Client: How does a binder grip a surface crowded with carboxylates while also covering the oily side chains between them? That is the problem at this site on a glyoxalase from Lachnospiraceae.

The target sequence is: MVYDKKVLQVFLKNQGKLFDESVADSLEEADEFLDDCCAQVCDSKKALVKYMKDNLDCGGMSDSEILDSAEVFDIGDGRYLVVEG

The starting design, a 94-residue minibinder, is: SGIPKRRTRQIELLMHVFQKMKAGKVTKGLKIRVLLLAERLAAGGNPRIQEFYKRLKAAYDAPPEEFIKRRREFMEVVAEVLNFEEAKEFLKNN

Structure prediction before any mutation:
């Protein structure tokens, strides 16, 4: 698996934030989907902000606005998953 | 200044998914992702992109080869309307 189980479980539970229908229904499907999306795990809030600014043209967005993006999933252990729609 | 960076990124993501689907991987999840990216490009307000987004969306329940065809047509319209040379070259080679 490319992504650890905690990341996959958070995505499975919260994917409806970004997608109107379920894109994955198992850990294996979620791992494949996130890998196909080149989804990024950021190891800190600072890393998340840098990633979003470098790749998603967030120059005018506050840290709070970045964290509230539909593309950002809080893993709950200080890490964040970014899934670009 | 040509195409906004966010639009460029959306087109790049579509090209990546295009290659996954060309290799025969047409999953429900990839179709949903393609439609989200297409919807965001159509939200820019161009009526030709909007028309082809609707055609692509209507193919969601069609056989995979029809979805792939409509996705290609969508990309061709986007590349033409936005004059995105990298996407035009990609479509020639893929």
């Amino acid at each position: 698996m490319v992504y650890d189980k905690k990341v996959l479980q958070v995505f499975l539970k919260n994917q409806g934030k970004l997608f109107d229908e379920s894109v994955a229904d198992s850990l294996e499907e979620a791992d494949e989907f996130l890998d196909d999306c080149c989804a990024q795990v950021c190891d800190s809030k600072k890393a998340l902000v840098k990633y979003m600014k470098d790749n998603l043209d967030c120059g005018g967005m506050s840290d709070s606005e970045i964290l509230d993006s539909a593309e950002v999933f809080d893993i709950g252990d200080g890490r964040y998953l970014v899934v670009e729609g | 200044s040509g195409i906004p960076k966010r639009r460029t990124r959306q087109i790049e993501l579509l090209m990546h998914v295009f290659q996954k689907m060309k290799a025969g991987k047409v999953t429900k999840g990839l179709k949903i992702r393609v439609l989200l990216l297409a919807e965001r490009l159509a939200a820019g307000g161009n009526p030709r992109i909007q028309e082809f987004y609707k055609r692509l969306k209507a193919a969601y329940d069609a056989p995979p080869e029809e979805f792939i065809k409509r996705r290609r047509e969508f990309m061709e319209v986007v590349a033409e309307v936005l004059n995105f040379e990298e996407a035009k070259e990609f479509l020639k080679n893929n």

Consultant: Acidic groups are costly to bury without polar partners, whereas hydrophobic ones favor being covered. Initially, the binder's first helix pairs R9 with target E84 and K20 with target D36. Its second helix lays I32, R33 and L36 across target L18, F19, V23, F33 and C37. Every structure and binding effect here is computed, not measured. Each step mutates the parent sequence, meaning the best binder so far.

Client: What happens with K28->R + G29->L + R40->M?

Consultant: The variant ranks far lower. In the parent sequence, K28 forms a salt bridge with target E21 and a hydrogen bond to the target's S22 backbone, G29 grazes target V23 and F33, and R40 pairs with target E71. The variant cannot be placed reliably, so crowding at position 29 and a lost charge pair are only possibilities.

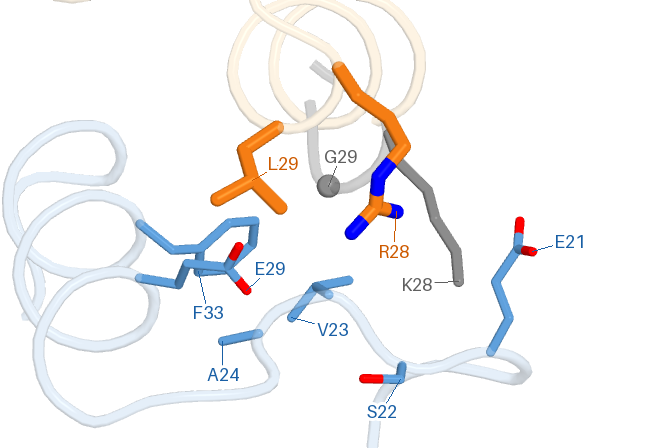
K28->R and G29->L near target E21, S22, V23 and F33, with old side chains gray, new ones orange and target residues blue. Each close-up shows one of several predicted models, with close polar atoms joined by dashes; the text counts only contacts that most of the models share.

Client: And R9->K + K28->L?

Consultant: That is predicted to be very harmful, and the binding geometry becomes uncertain. Leucine cannot reproduce K28's salt bridge to target E21, and lysine may replace R9 poorly against target E84. Either could be responsible.

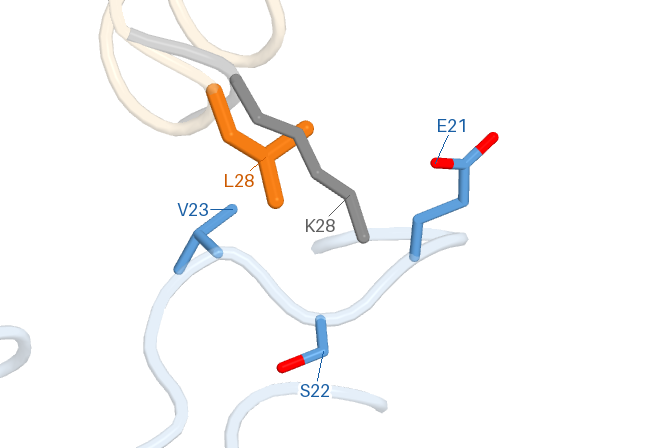
K28->L near target E21, S22 and V23, with the variant laid onto the earlier pose.

Client: What about K31->L + R40->K + Y53->F?

Consultant: It ranks lower. Binder position 40 exchanges its salt bridge to target E71 for a hydrogen bond to the target's G85 backbone, while positions 31 and 53 make no lasting contact before or after. The first helix gains contacts with target L56 and D57, but binder I32 leaves target F19 and binder R33 leaves target F33. Poorer coverage of those rings may matter.

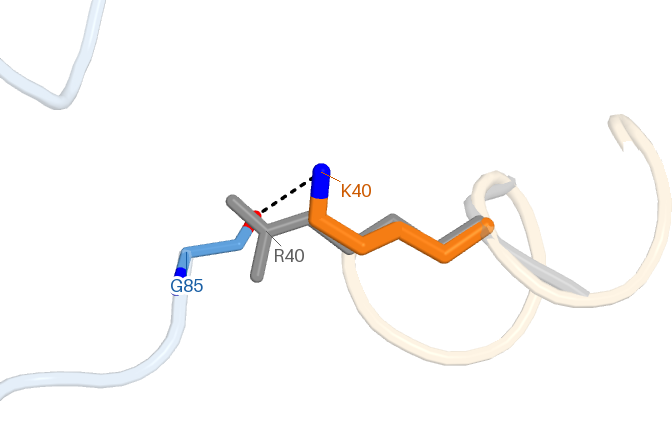
R40->K beside target G85, with the old binder laid onto the new pose.

Client: How does R6->D + R40->K fare?

Consultant: This pair also ranks lower, without a dependable model of the complex. Binder R6 lies at the edge of target D57, so an aspartate there could be repelled, though the shared R40->K may contribute.

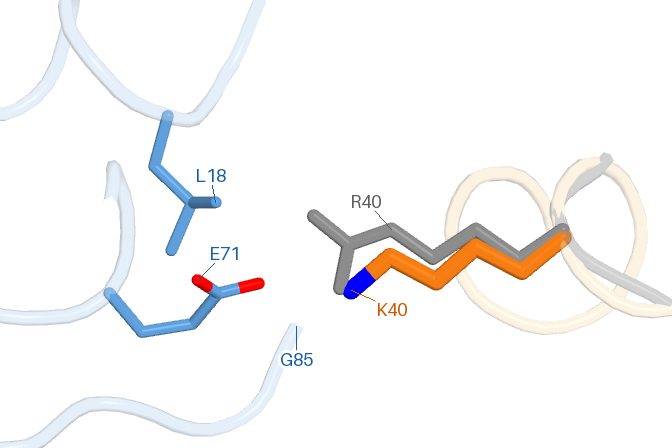
R40->K near target L18, E71 and G85, with the variant laid onto the earlier pose.

Client: And R40->N + D61->K?

Consultant: It ranks higher and becomes the parent sequence. N40 gives up the arginine's bridge to target E71 and hydrogen-bonds to the target's G85 backbone. Binder K5 now meets target N55, and binder R6 settles against target L56 and D57. Position 61 stays off the interface, although lysine makes the overall charge more complementary. Since K40 makes similar contacts in a losing variant, contacts alone do not explain the gain.

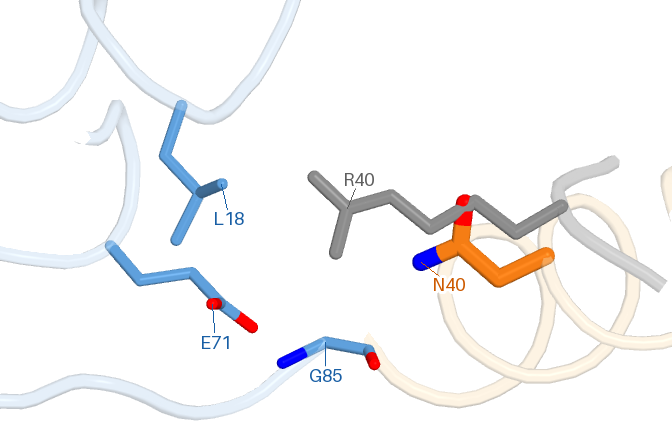
R40->N near target L18, E71 and G85.

Client: What does R6->N + L13->Y + I32->E do?

Consultant: The prediction is strongly harmful, with no trustworthy placement. The parent's R6 pairs with target E71, its L13 rests on target C38, and its I32 covers target F19, E21 and V23. Glutamate seems ill suited to that oily, acidic patch, but the mutations cannot be judged separately.

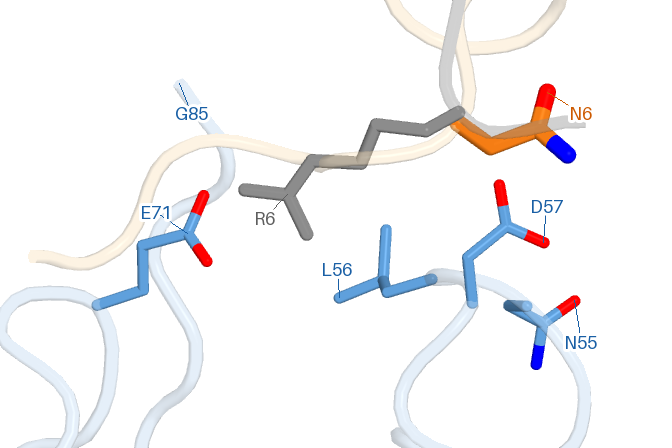
R6->N near target L56, D57 and E71, with the variant laid onto the earlier pose.

Client: How about V77->A?

Consultant: It is predicted to be harmless, ranking about the same, and is not carried forward. Neither side chain at this position in the binder's fourth helix keeps contact with the target.

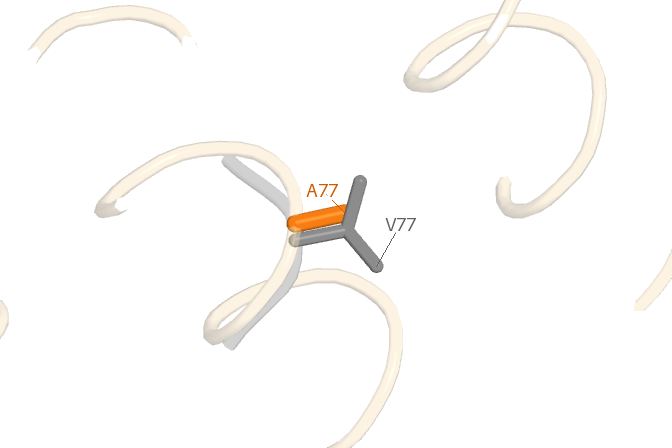
V77->A, with no target residue close enough to draw.

Client: And R6->S?

Consultant: That ranks lower. Serine keeps the backbone hydrogen bond to target D57 but loses arginine's packing against target L56 and D57 and its bridge to E71. Binder Q10 also releases target G85, while binder I3 finds new contacts. Arginine's length and charge probably both help here.

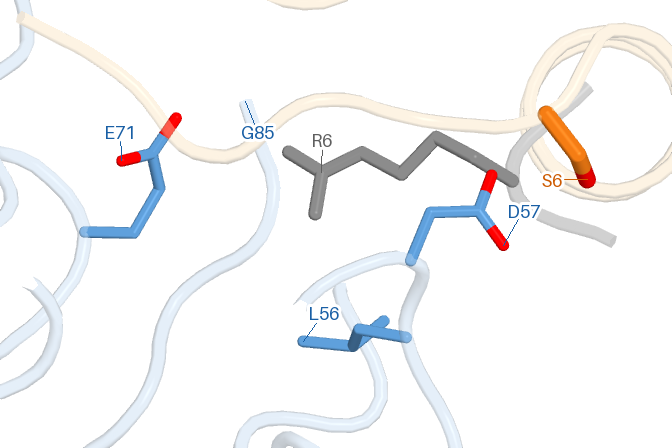
R6->S near target L56, D57, E71 and G85.

Client: What comes of L13->I?

Consultant: It ranks far lower, and the complex is no longer modelled with confidence. Leucine sits against target C38. Isoleucine is the same size but branches nearer the backbone, so shape or helix preference may matter more than greasiness alone.

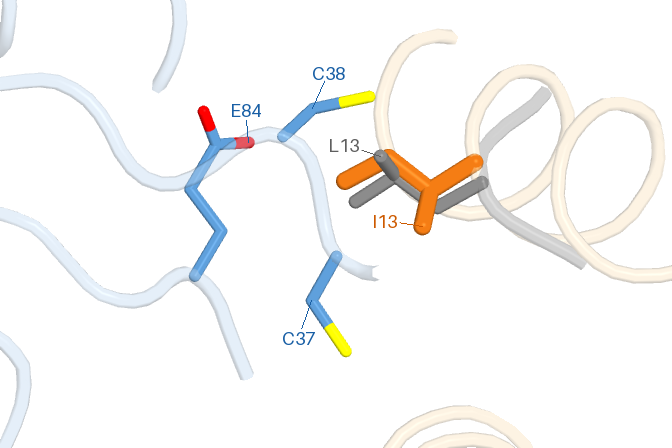
L13->I near target C37, C38 and E84.

Client: What about R6->Q + L13->D + K28->V?

Consultant: Together they are predicted to be very harmful, leaving the new contacts unknown. Glutamine lacks the charge to pair with target E71, aspartate replaces a hydrophobic contact at target C38, and valine's side chain cannot hydrogen-bond to target S22. Any of these might contribute.

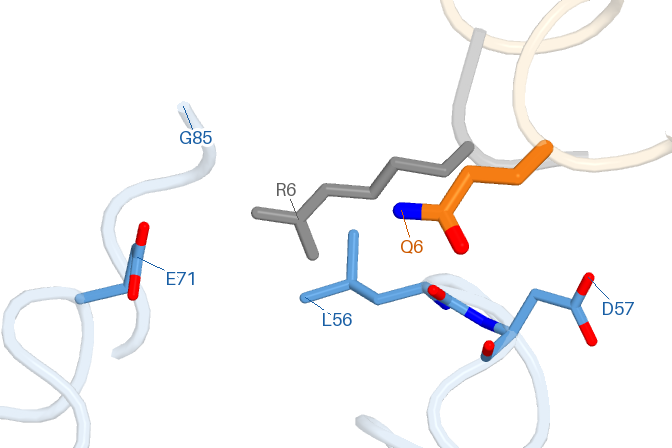
R6->Q near target L56, D57, E71 and G85.

Client: And K20->S + K25->H + R33->V?

Consultant: This combination is predicted to be helpful and becomes the parent sequence. Binder V33 loses arginine's hydrogen bonds to the target backbone at C37 and E84, but touches target F19 as well as F33 and C37. S20 holds target D36 by a hydrogen bond instead of a salt bridge, and loop position 25 has no stable partner before or after. Better hydrophobic coverage is plausible, though no mutation is isolated.

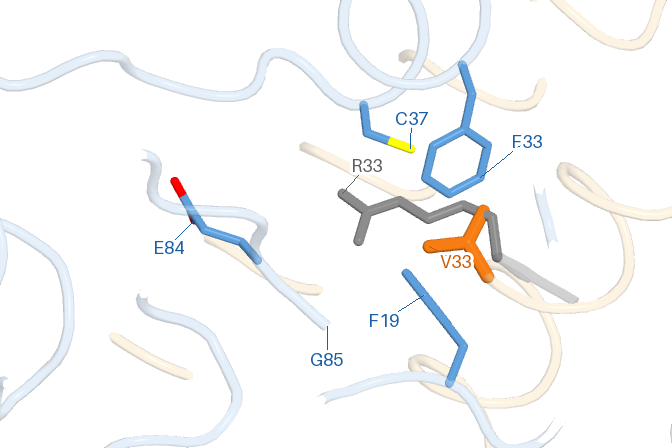
R33->V among target F19, F33, C37 and E84.

Client: How does Q10->E + L13->M do?

Consultant: It ranks far lower. Binder position 10 loses its hydrogen bond to the target's G85 backbone, which glutamate cannot donate. M13 keeps leucine's current contact with target C37 but not E84, and binder R6 loses its backbone bond to target D57. Both the added negative charge and the altered shape are suspects.

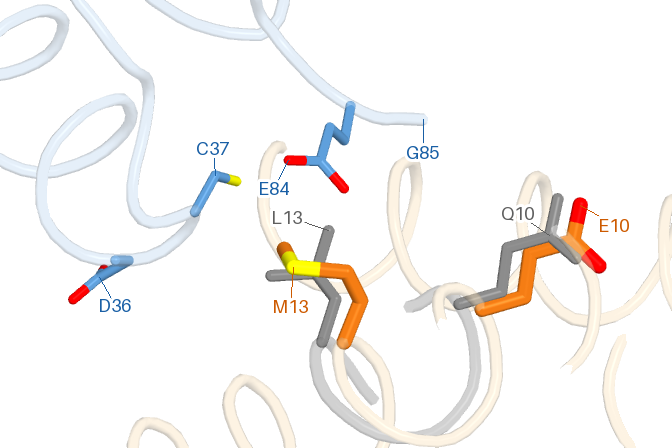
Q10->E and L13->M near target D36, C37, E84 and G85.

Client: And V33->Y?

Consultant: Tyrosine ranks higher and is carried forward. It retains valine's contacts with target F19, F33 and C37 and adds a hydrogen bond to the target's E84 backbone. It appears to combine valine's hydrophobic coverage with some of the original arginine's polar reach, and here the gain belongs to a single mutation.

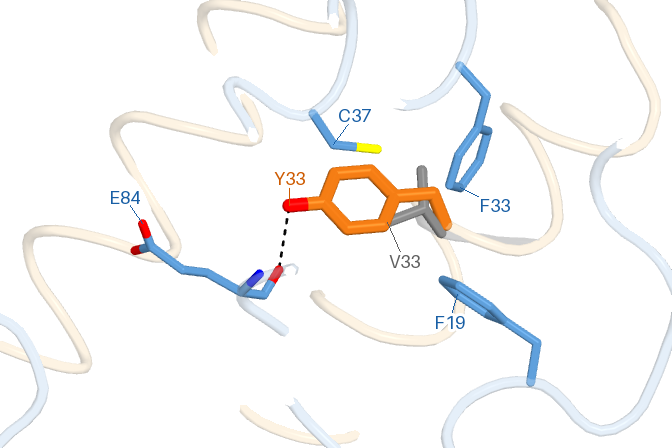
V33->Y among target F19, F33, C37 and E84.

Client: What about S20->K + R71->Y?

Consultant: The pair is predicted to be helpful, giving a new parent sequence. Restored K20 replaces serine's hydrogen bond with packing and a salt bridge at target D36, whose backbone also gains a bond from binder H16. Binder position 71, in the fourth helix, stays out of contact. That points toward lysine, without excluding an indirect effect of tyrosine.

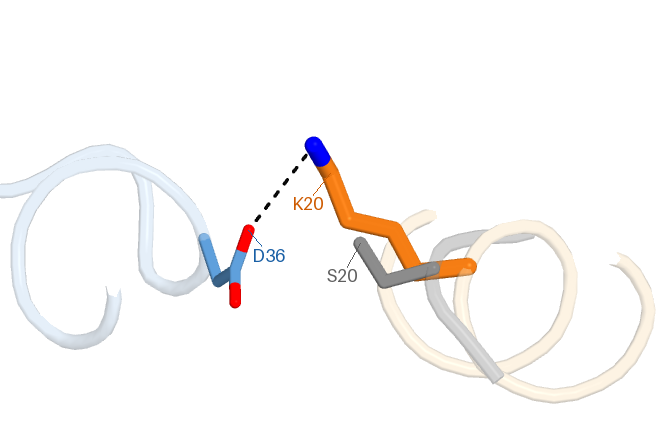
S20->K beside target D36.

Client: And K5->H + V17->G + K20->S?

Consultant: This one ranks lower. H5 trades lysine's bonds to target D54 and D57 for contacts with target L56 and G85, while S20 gives up the bridge to target D36. G17 loses a marginal contact with that aspartate and may loosen the first helix. Binder Q10, I32 and L36 also lose contacts, so the cost may be distributed.

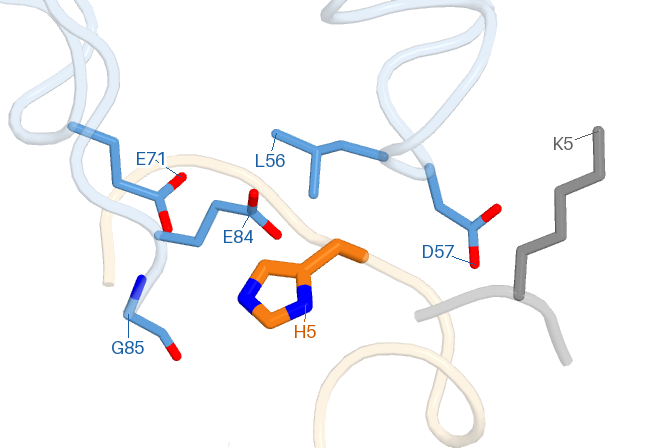
K5->H near target L56, D57 and G85, with the old binder laid onto the new pose.

Client: What happens with L13->F + K20->E + L30->Y?

Consultant: It is predicted to be very harmful. E20 puts a negative charge beside target D36, where lysine supplies a salt bridge. F13 keeps target C38 and adds E84, while Y30 adds target F33 and a hydrogen bond to D36. Repulsion is a likely contributor, and the added contacts do not rescue the variant.

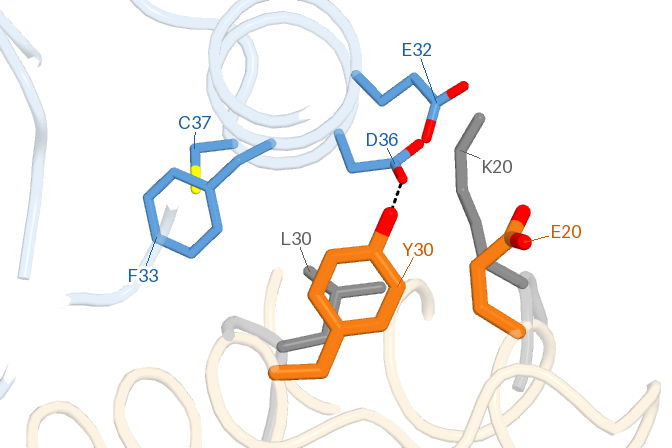
L30->Y and K20->E near target E32, F33, D36 and C37.

Client: How about G29->L + L30->N?

Consultant: That ranks far lower. L29 presses against target V23, A24, E29 and F33, where glycine makes only glancing contact. N30 swaps packing against target D36 for a hydrogen bond, and binder Y60 loses its bond to target E21. Bulk at position 29 may disturb the fit, but both variants containing L29 carry other mutations.

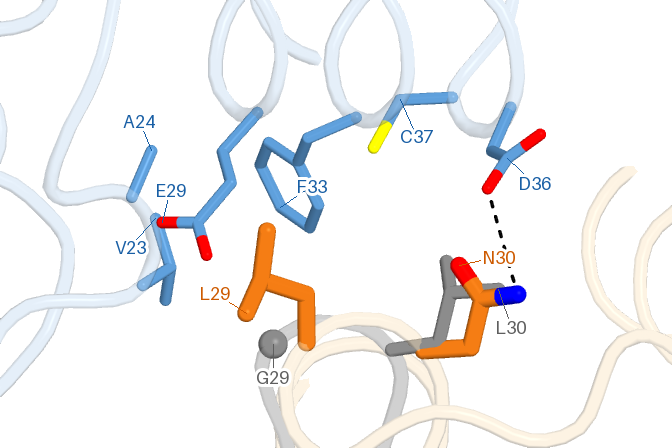
G29->L and L30->N near target V23, A24, E29, F33 and D36.

Client: Which design comes out best overall?

Consultant: The one carrying K25->H + R33->Y + R40->N + D61->K + R71->Y, with K20 restored. It ranks far higher than the start, and its interface is confidently predicted.

Its sequence is: SGIPKRRTRQIELLMHVFQKMKAGHVTKGLKIYVLLLAENLAAGGNPRIQEFYKRLKAAYKAPPEEFIKRYREFMEVVAEVLNFEEAKEFLKNN

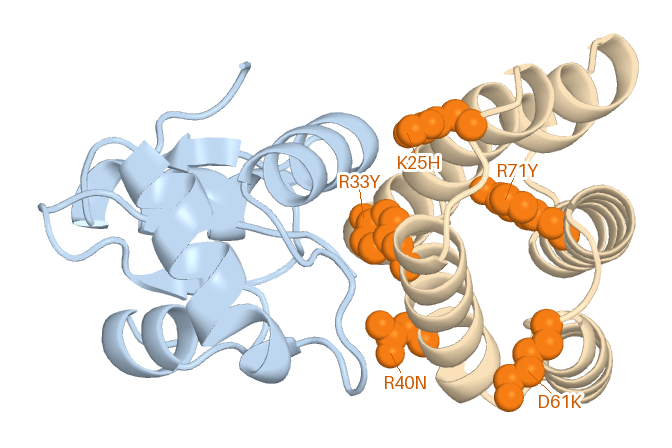
The final complex, with the target pale blue, the binder pale orange and side chains that differ from the start as orange spheres.

Client: So what does this target want from a binder?

Consultant: The predictions favor a hydrophobic center surrounded by positive charges. On the binder's second helix, I32 and L36 cover the patch around target F19, and position 33 does best with tyrosine, which both packs and reaches the target's E84 backbone. Binder R6, R9, K20 and K28 pair with target E71, E84, D36 and E21 respectively, while the neutral amides of binder Q10 and N40 bond to the target's G85 backbone.

Single mutations argue for keeping arginine over serine at binder position 6 and leucine over isoleucine at 13; indeed, every variant replacing L13 ranks far lower. With less certainty, because the mutations come in groups, the predictions disfavor acidic side chains at binder positions 6, 10, 13, 20 and 32, hydrophobic replacements for K28, and bulk at G29.